The target is a metallopeptidase family protein from Actinomycetota.

Target sequence: MRTEEFEEVIDRVLSELPPWVASLMDNVLIVAMDSPSPEDHKDAGREELLGEYVGVSLPDRAADYWGVLPDEIRLYRLAHLDLGLSRPETEEEIRRTLLHELGHYLGFSERRLHQLGWD

Starting binder sequence: SREGFLRFNGKTIEVPEENIRAYRVLEFIFGAPGESLPEAIERLKKKYPREEAKEILEDALEALEDFQRYSGKDVSEEIELIRKALEELS

Here is the predicted structure of the unmutated complex.
């Protein structure tokens, strides 16, 4: 799966979001990348990341945070390819990764998402 | 530990009981392709008994209120739709 095809799957998943959810997405950047940046991930050898939510982890205080930084969702192409799955299965994994990271954006804690078995 | 069961895509999945609530809220929020919030509420009411539907809506309401607070985005219409659905189930 080429970079352009990976991005097309992301766009399709986004186009399939419920309209009211999609209307909330203008304050988050969704970025397709080949792999995590070595400079941002000193633990690069621990596990291949399928995706990453980069934002202020706020279950908490609206008073201190508002409008400071856009959240960012990063999806990692090579990690998905390394799963060794069929094309349809790889596309489903991309969907699961994206929806998992959107859970962080909408305020679900990483603990709760992990307990769901989405990661 | 205590465990519960979920049905997802025709599968029965065994999960820790505390995970069931978060999963149900994610399923409600991310819904089906092109689904409106009123349609998602009707799907929820058909899928779950009254008390479970109320719990899912209460958890979703809390998530949206927190989201509005920290994001600054106005989801008041969505919040009001969920509140009205909760009143109808009470």
């Amino acid at each position: 799966m080429r970079t352009e095809e990976f991005e097309e799957v992301i766009d399709r998943v986004l186009s399939e979001l419920p309209p009211w959810v999609a209307s909330l997405m203008d304050n988050v950047l969704i970025v397709a990348m080949d792999s995590p940046s070595p400079e941002d991930h000193k633990d690069a050898g621990r596990e291949e990341l399928l995706g990453e939510y980069v934002g202020v982890s706020l279950p908490d205080r609206a008073a201190d945070y508002w409008g400071v930084l856009p959240d960012e969702i990063r999806l990692y192409r090579l990690a998905h390819l390394d799963l060794g799955l069929s094309r349809p299965e790889t596309e489903e994994e991309i969907r699961r990764t994206l929806l998992h990271e959107l859970g962080h954006y909408l305020g679900f804690s990483e603990r709760r998402l992990h307990q769901l078995g989405w990661d | 530990s205590r465990e519960g069961f979920l049905r997802f895509n025709g599968k029965t999945i065994e999960v820790p009981e505390e995970n069931i609530r978060a999963y149900r809220v994610l399923e409600f929020i991310f819904g089906a392709p092109g689904e409106s919030l009123p349609e998602a509420i009707e799907r929820l009411k058909k899928k779950y008994p009254r008390e479970e539907a109320k719990e899912i809506l209460e958890d979703a309401l809390e998530a949206l209120e927190d989201f509005q607070r920290y994001s600054g985005k106005d989801v008041s219409e969505e919040i009001e739709l969920i509140r009205k659905a909760l009143e109808e189930l009470s």

Nothing here is measured experimentally; structures and binding effects alike are computational predictions.

## Mutant 1

The predicted effect of Glu18Asp, Ile29Leu and Arg69Gln is negative relative to the starting binder, which remains the parent. In the parent, Ile29 on helix 1 rests against target Trp20 and Phe108, while Glu18 and Arg69 make no stable contact. The mutant cannot be placed reliably on the target. The altered branching at position 29 is a plausible cause, but it is not tested alone.

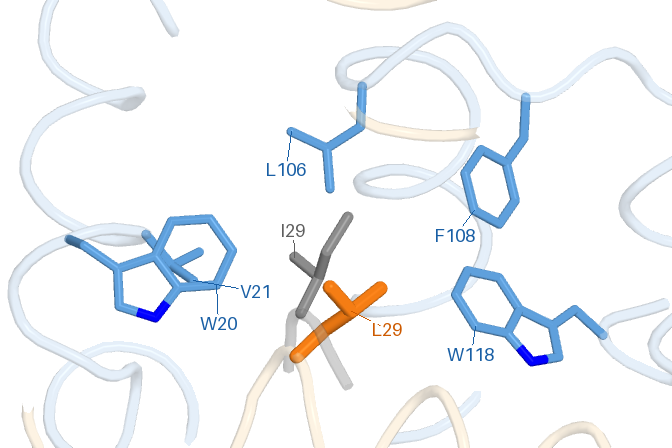
Ile29Leu, with the old side chain in gray, the new one in orange, and target residues including Trp20 and Phe108 in blue. Here and below, any dashes link polar atoms that lie close in one sampled model; the discussion ignores those that don't recur across predictions.

## Mutant 2

Asn19Met comes out about level with the parent in the prediction and is not kept. Asn19, on helix 1, only grazes target Leu116. The longer methionine also brushes target Gly117 and Trp118 as the binder shifts, but such glancing contacts probably bury too little surface to matter.

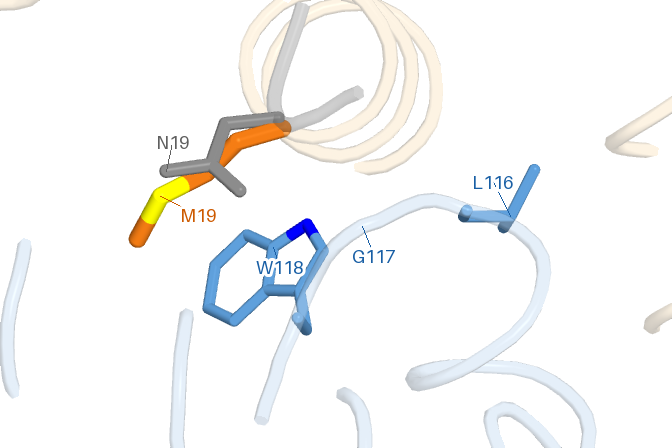
Asn19Met near target Leu116, Gly117 and Trp118, with the old binder superimposed on the new pose.

## Mutant 3

With Arg69Lys, Gly72Pro and Val75Phe, the binder comes out behind in the prediction. Of the original residues, only Val75, in the loop after helix 3, steadily contacts the target, at Leu24. A bulky phenylalanine may crowd that site, and proline may strain the loop, but the mutant's placement is too uncertain to confirm either.

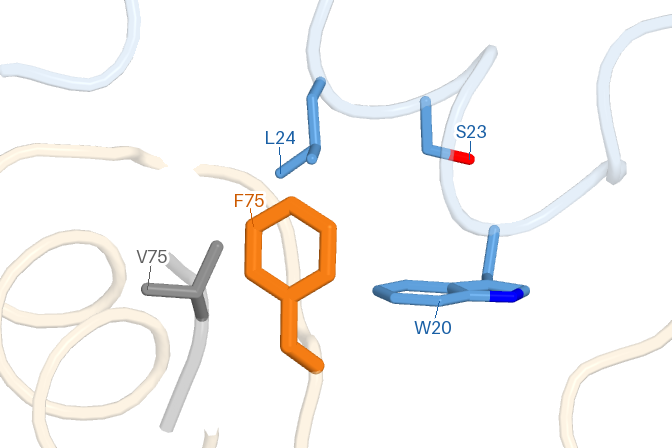
Val75Phe beside target Trp20, Ser23 and Leu24.

## Mutant 4

Glu35Ala and Leu64Val together have a negative predicted effect. In the parent, loop residue Glu35 skims target Pro18 and Pro19, and Leu64 on helix 3 lies against target Trp20. The shorter valine may fail to reach the indole ring, although no dependable arrangement emerges and the two mutations are not separated.

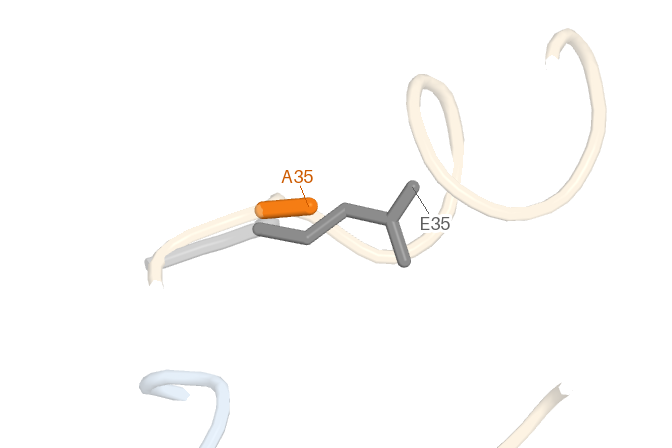
Glu35Ala, with no target residue near enough to draw.

## Mutant 5

For Ala32Glu, the predicted effect is roughly neutral, and the parent stands. The loop alanine lightly touches target Glu16 and Pro18, whereas glutamate grazes only Pro18. Elsewhere, binder Phe8 gains contact with target Glu93 and Arg96, without evident benefit.

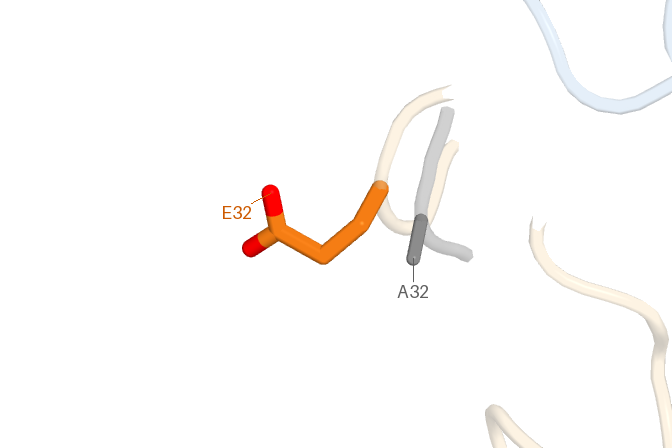
Ala32Glu, with no target residue within drawing range.

## Mutant 6

The combination of Ala22Glu, Phe30Leu and Phe67Met falls behind in the prediction. On the parent's helix 1, Ala22 meets target Leu116, and Phe30 sits among target Leu17, Val21, Leu99, Leu102 and Leu106. Phe67 on helix 3 covers target Leu24 and Leu106. The mutant has no well-defined binding mode, perhaps because it removes both rings from hydrophobic sites and puts a charge beside a leucine.

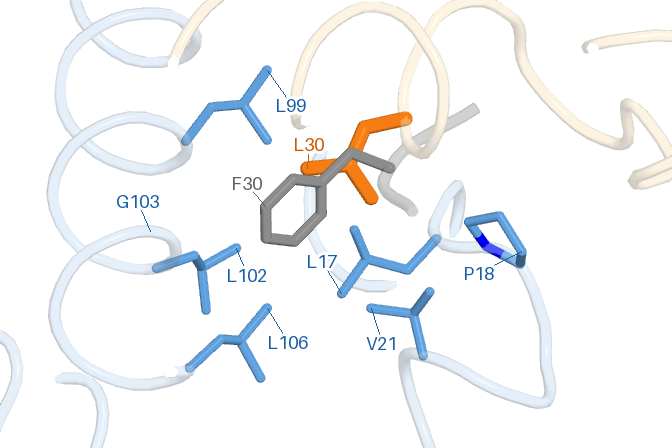
Phe30Leu among target residues including Leu17, Val21, Leu99 and Leu102.

## Mutant 7

Ala22Leu, Ile29Val and Glu62Asp come out ahead in the prediction, and all three pass into the new parent. As the binder shifts, position 22 trades target Leu116 for Phe108 and Ser109. Val29 keeps the contacts with target Trp20 and Phe108, and position 62 on helix 3 has no stable partner before or after.

Binder Tyr23 gains target His100, and backbone-mediated hydrogen bonds join Phe30 to target Arg95 and Gly34 to target Glu16, although Phe30 loses target Leu106. The larger hydrophobic residue at 22 may help reseat the helix, but no single mutation can be credited.

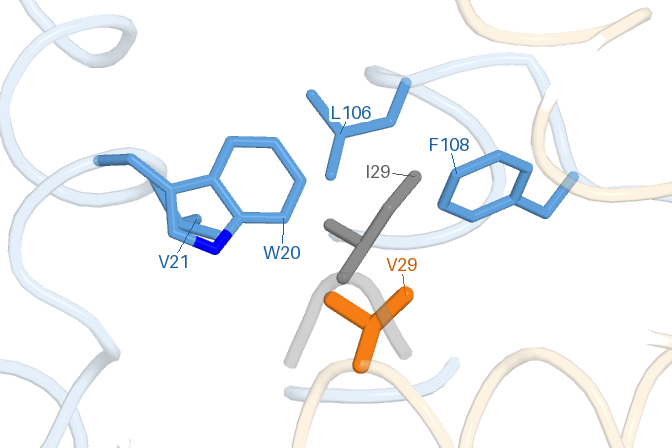
Ile29Val beside target Trp20, Val21, Leu106 and Phe108.

## Mutant 8

Ala60Ser with Asp66Glu, both on helix 3, gives a negative predicted effect. Serine loses alanine's light touch on target Phe108, and the longer acid at 66 moves its salt bridge from target Arg112 to Arg111. The binder shifts and loses the backbone hydrogen bonds to target Arg95 and Glu16, a cost that the replacement salt bridge may not offset.

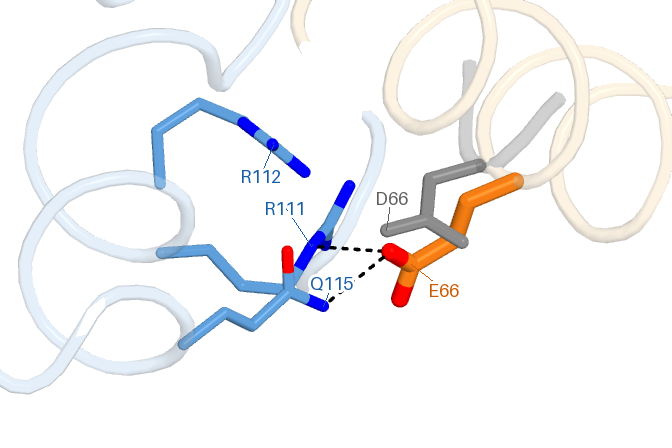
Asp66Glu near target Arg111, Arg112 and Gln115.

## Mutant 9

Ala63Val and Leu64Glu leave the binder far behind in the prediction. In the parent, these helix 3 neighbours lie against target Phe108 and Trp20, respectively. The mutant cannot be positioned with confidence. Burying a carboxylate against tryptophan is likely to be costly, and beta-branched valine may crowd the site or weaken the helix.

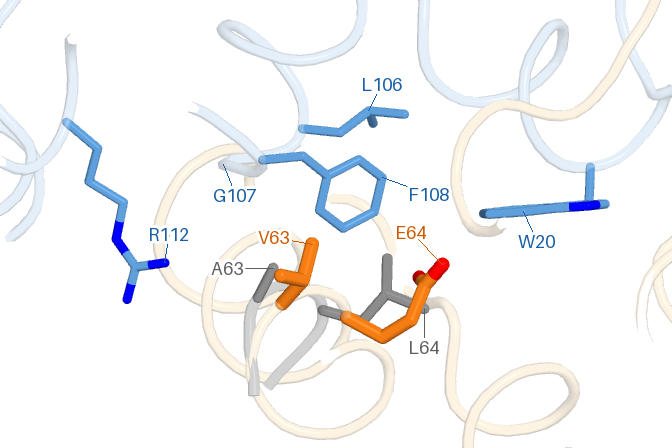
Ala63Val and Leu64Glu, superimposed on the parent's pose, near target residues including Trp20 and Phe108.

## Mutant 10

The predicted effect of Phe30Tyr, Tyr70Ile and Glu78Thr is strongly negative. The parent's Phe30 fills a pocket lined by target Leu17, Pro18, Val21, Leu99 and Leu102. Tyr70 on helix 3 contacts target Leu58 and Ala62, and Glu78 on helix 4 contacts target Trp20. A hydroxyl may suit the nonpolar pocket poorly, and the shorter residues may lose reach, but without a reliable model of the complex the cause stays open.

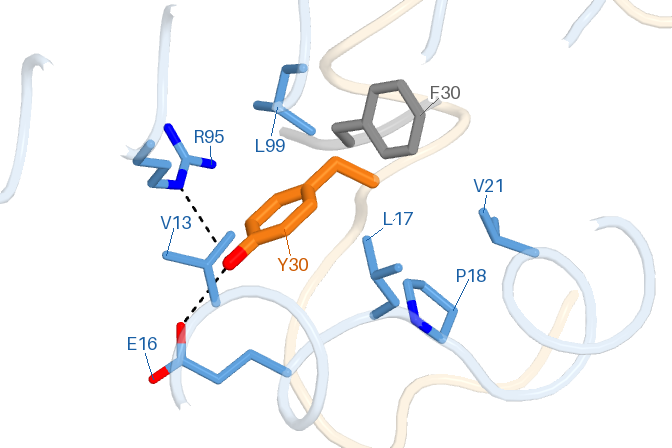
Phe30Tyr among target residues including Leu17, Pro18, Val21 and Leu99.

## Mutant 11

A mutant carrying Asn19Trp and Asp66Ser comes out behind in the prediction. Asn19's contact with target Glu110 and Asp66's salt bridge with target Arg112 both disappear, and neither replacement finds a stable partner. These polar losses appear to outweigh binder Phe30's regained contact with target Leu106.

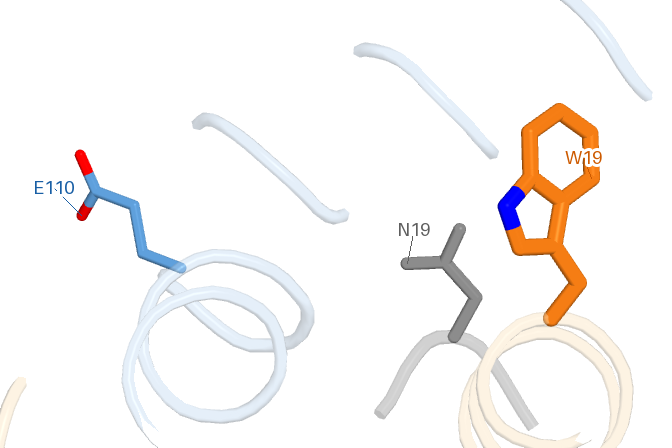
Asn19Trp near target Glu110.

## Mutant 12

Phe5Tyr leaves the prediction essentially unchanged and is not carried forward. Neither ring at this strand 1 position steadily touches the target, which may be why the hydroxyl is tolerated. New contacts from binder Leu22 to target Glu110 and binder Asp59 to target Leu113 bring no clear advantage.

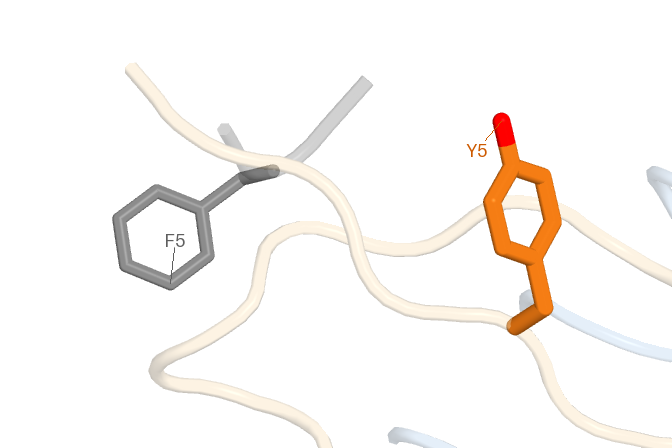
Phe5Tyr, with the old binder superimposed on the new pose and no target residue close enough to draw.

## Mutant 13

Asn19Gln has a positive predicted effect, and this mutant becomes the parent. Glutamine keeps the contact with target Glu110 and adds a hydrogen bond to it, while binder Leu26 exchanges target Phe108 for Leu99. The extra methylene plausibly brings the amide within reach of the carboxylate. Neither methionine nor tryptophan, tried earlier at this position, offers such a flexible hydrogen-bond donor.

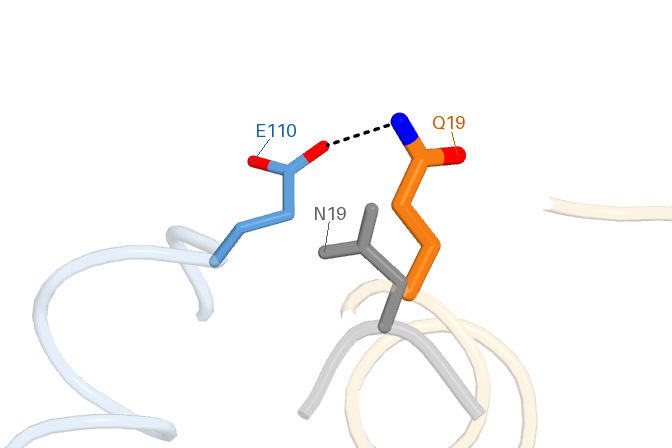
Asn19Gln near target Glu110.

## Mutant 14

Pro33Glu comes out far behind in the prediction. The loop proline rests against target Glu16, and glutamate in its place brings two negative charges close together. Repulsion is a likely cause, possibly compounded by the loss of proline's rigidity. Binder Tyr23 and Leu26 also lose target His100 and Leu99, respectively, and Phe30 trades target Pro18 for Leu106.

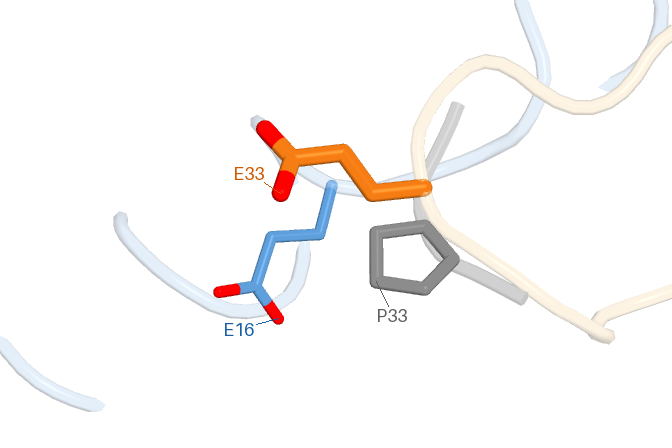
Pro33Glu beside target Glu16.

## Mutant 15

With Glu27Asp and Glu78Gln, the predicted effect is positive, and both enter the parent. Position 27 on helix 1 makes no stable contact in either form. Gln78 lies against target Trp20 as glutamate does, and binder Leu22 gains target His100. A neutral amide may be easier to bury beside the indole than a charge, but the contacts explain little and neither mutation is isolated.

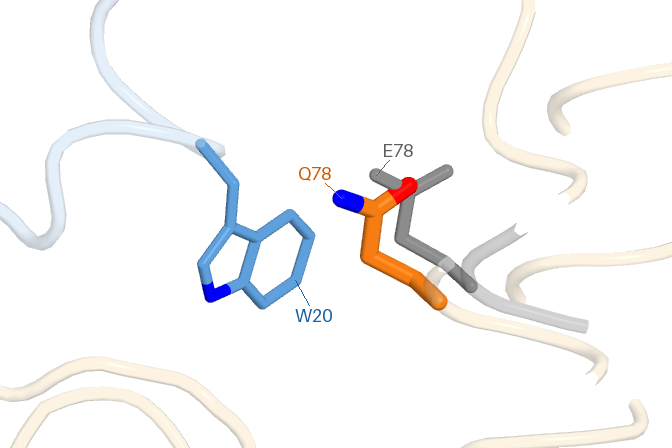
Glu78Gln beside target Trp20.

## Mutant 16

Leu26Tyr puts the binder behind in the prediction. Leu26, on helix 1, contacts target Leu99 and His100. Tyrosine gives up Leu99, lies against target His100, Gly103 and Phe108, and hydrogen-bonds to the backbone of His100 and Phe108. Although binder Asp66 gains packing against target Arg112, binder Leu22, Phe30 and Ala63 lose target His100, Pro18 and Gly107, respectively. The larger ring seems to make its own contacts at the expense of the surrounding fit.

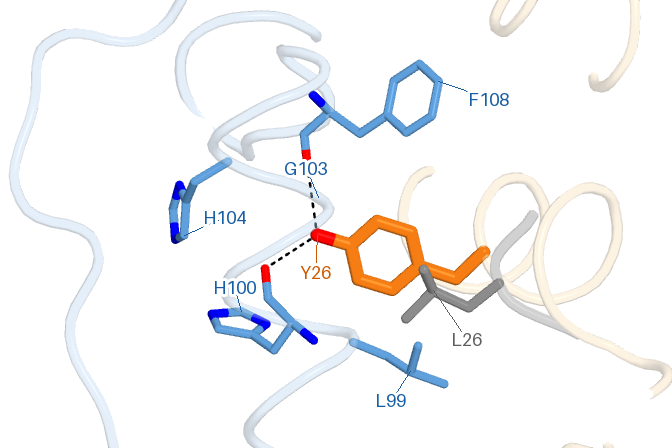
Leu26Tyr among target Leu99, His100, Gly103, His104 and Phe108.

## Mutant 17

For Lys11Ile with Leu26Asp, the predicted effect is strongly negative. Position 11 on strand 2 loses a faint contact with target Glu92. Asp26 leaves target Leu99 and His100 and merely brushes Phe108 and Ser109. The binder shifts, and its Ile13, Leu22 and Phe30 lose target Arg96, His100 and Pro18, respectively. A short, charged residue in a largely nonpolar site is the likelier cause, though Lys11Ile may contribute.

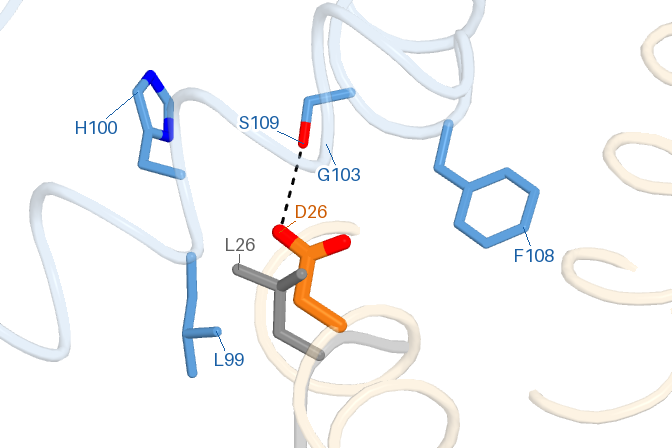
Leu26Asp near target Leu99, His100, Gly103, Phe108 and Ser109.

## Final design and interface preferences

The best design overall is mutant 15, which comes out far ahead of the starting binder in the prediction and has a confidently modelled interface. It carries Asn19Gln, Ala22Leu, Glu27Asp, Ile29Val, Glu62Asp and Glu78Gln.

Final binder sequence: SREGFLRFNGKTIEVPEEQIRLYRVLDFVFGAPGESLPEAIERLKKKYPREEAKEILEDALDALEDFQRYSGKDVSEQIELIRKALEELS

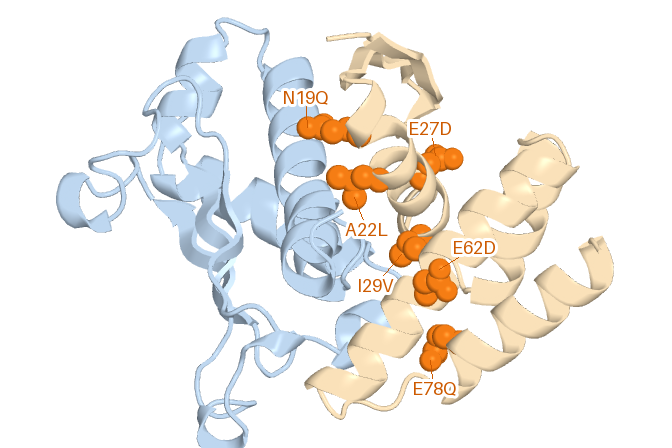
The final complex, with the target in pale blue, the binder in pale orange, and side chains that differ from the start as orange spheres.

The predictions favor a hydrophobic face built mainly from binder helices 1 and 3. Phe30 fills the pocket around target Leu17, Val21, Leu99 and Leu102, and Leu26 covers target Leu99 and His100. The aliphatic Leu22, Val25, Val29, Ala63 and Leu64 surround target Phe108, while Val29, Leu37, Leu64 and the neutral Gln78 meet target Trp20. Aromatic Phe67 and Tyr70 extend this face to target Leu24 and Leu58, respectively. Many of these preferences rest on combined mutations or on modelled contacts alone.

Around that face, the predictions favor polar groups of matching length and charge. Glutamine at 19 suits target Glu110, although its hydrogen bond does not persist in the final model. Asp66 is retained and pairs with target Arg112 in earlier models, and Lys73 forms a salt bridge with target Asp26. Proline at 33 lies between Phe30 and Gly34, which make the backbone hydrogen bonds to target Arg95 and Glu16.

The clearest changes to avoid are glutamate at 33, beside target Glu16, and tyrosine at 26, despite its added hydrogen bonds. The combined mutants also argue against acids at 26 or 64 and against replacing Phe30 with leucine or tyrosine.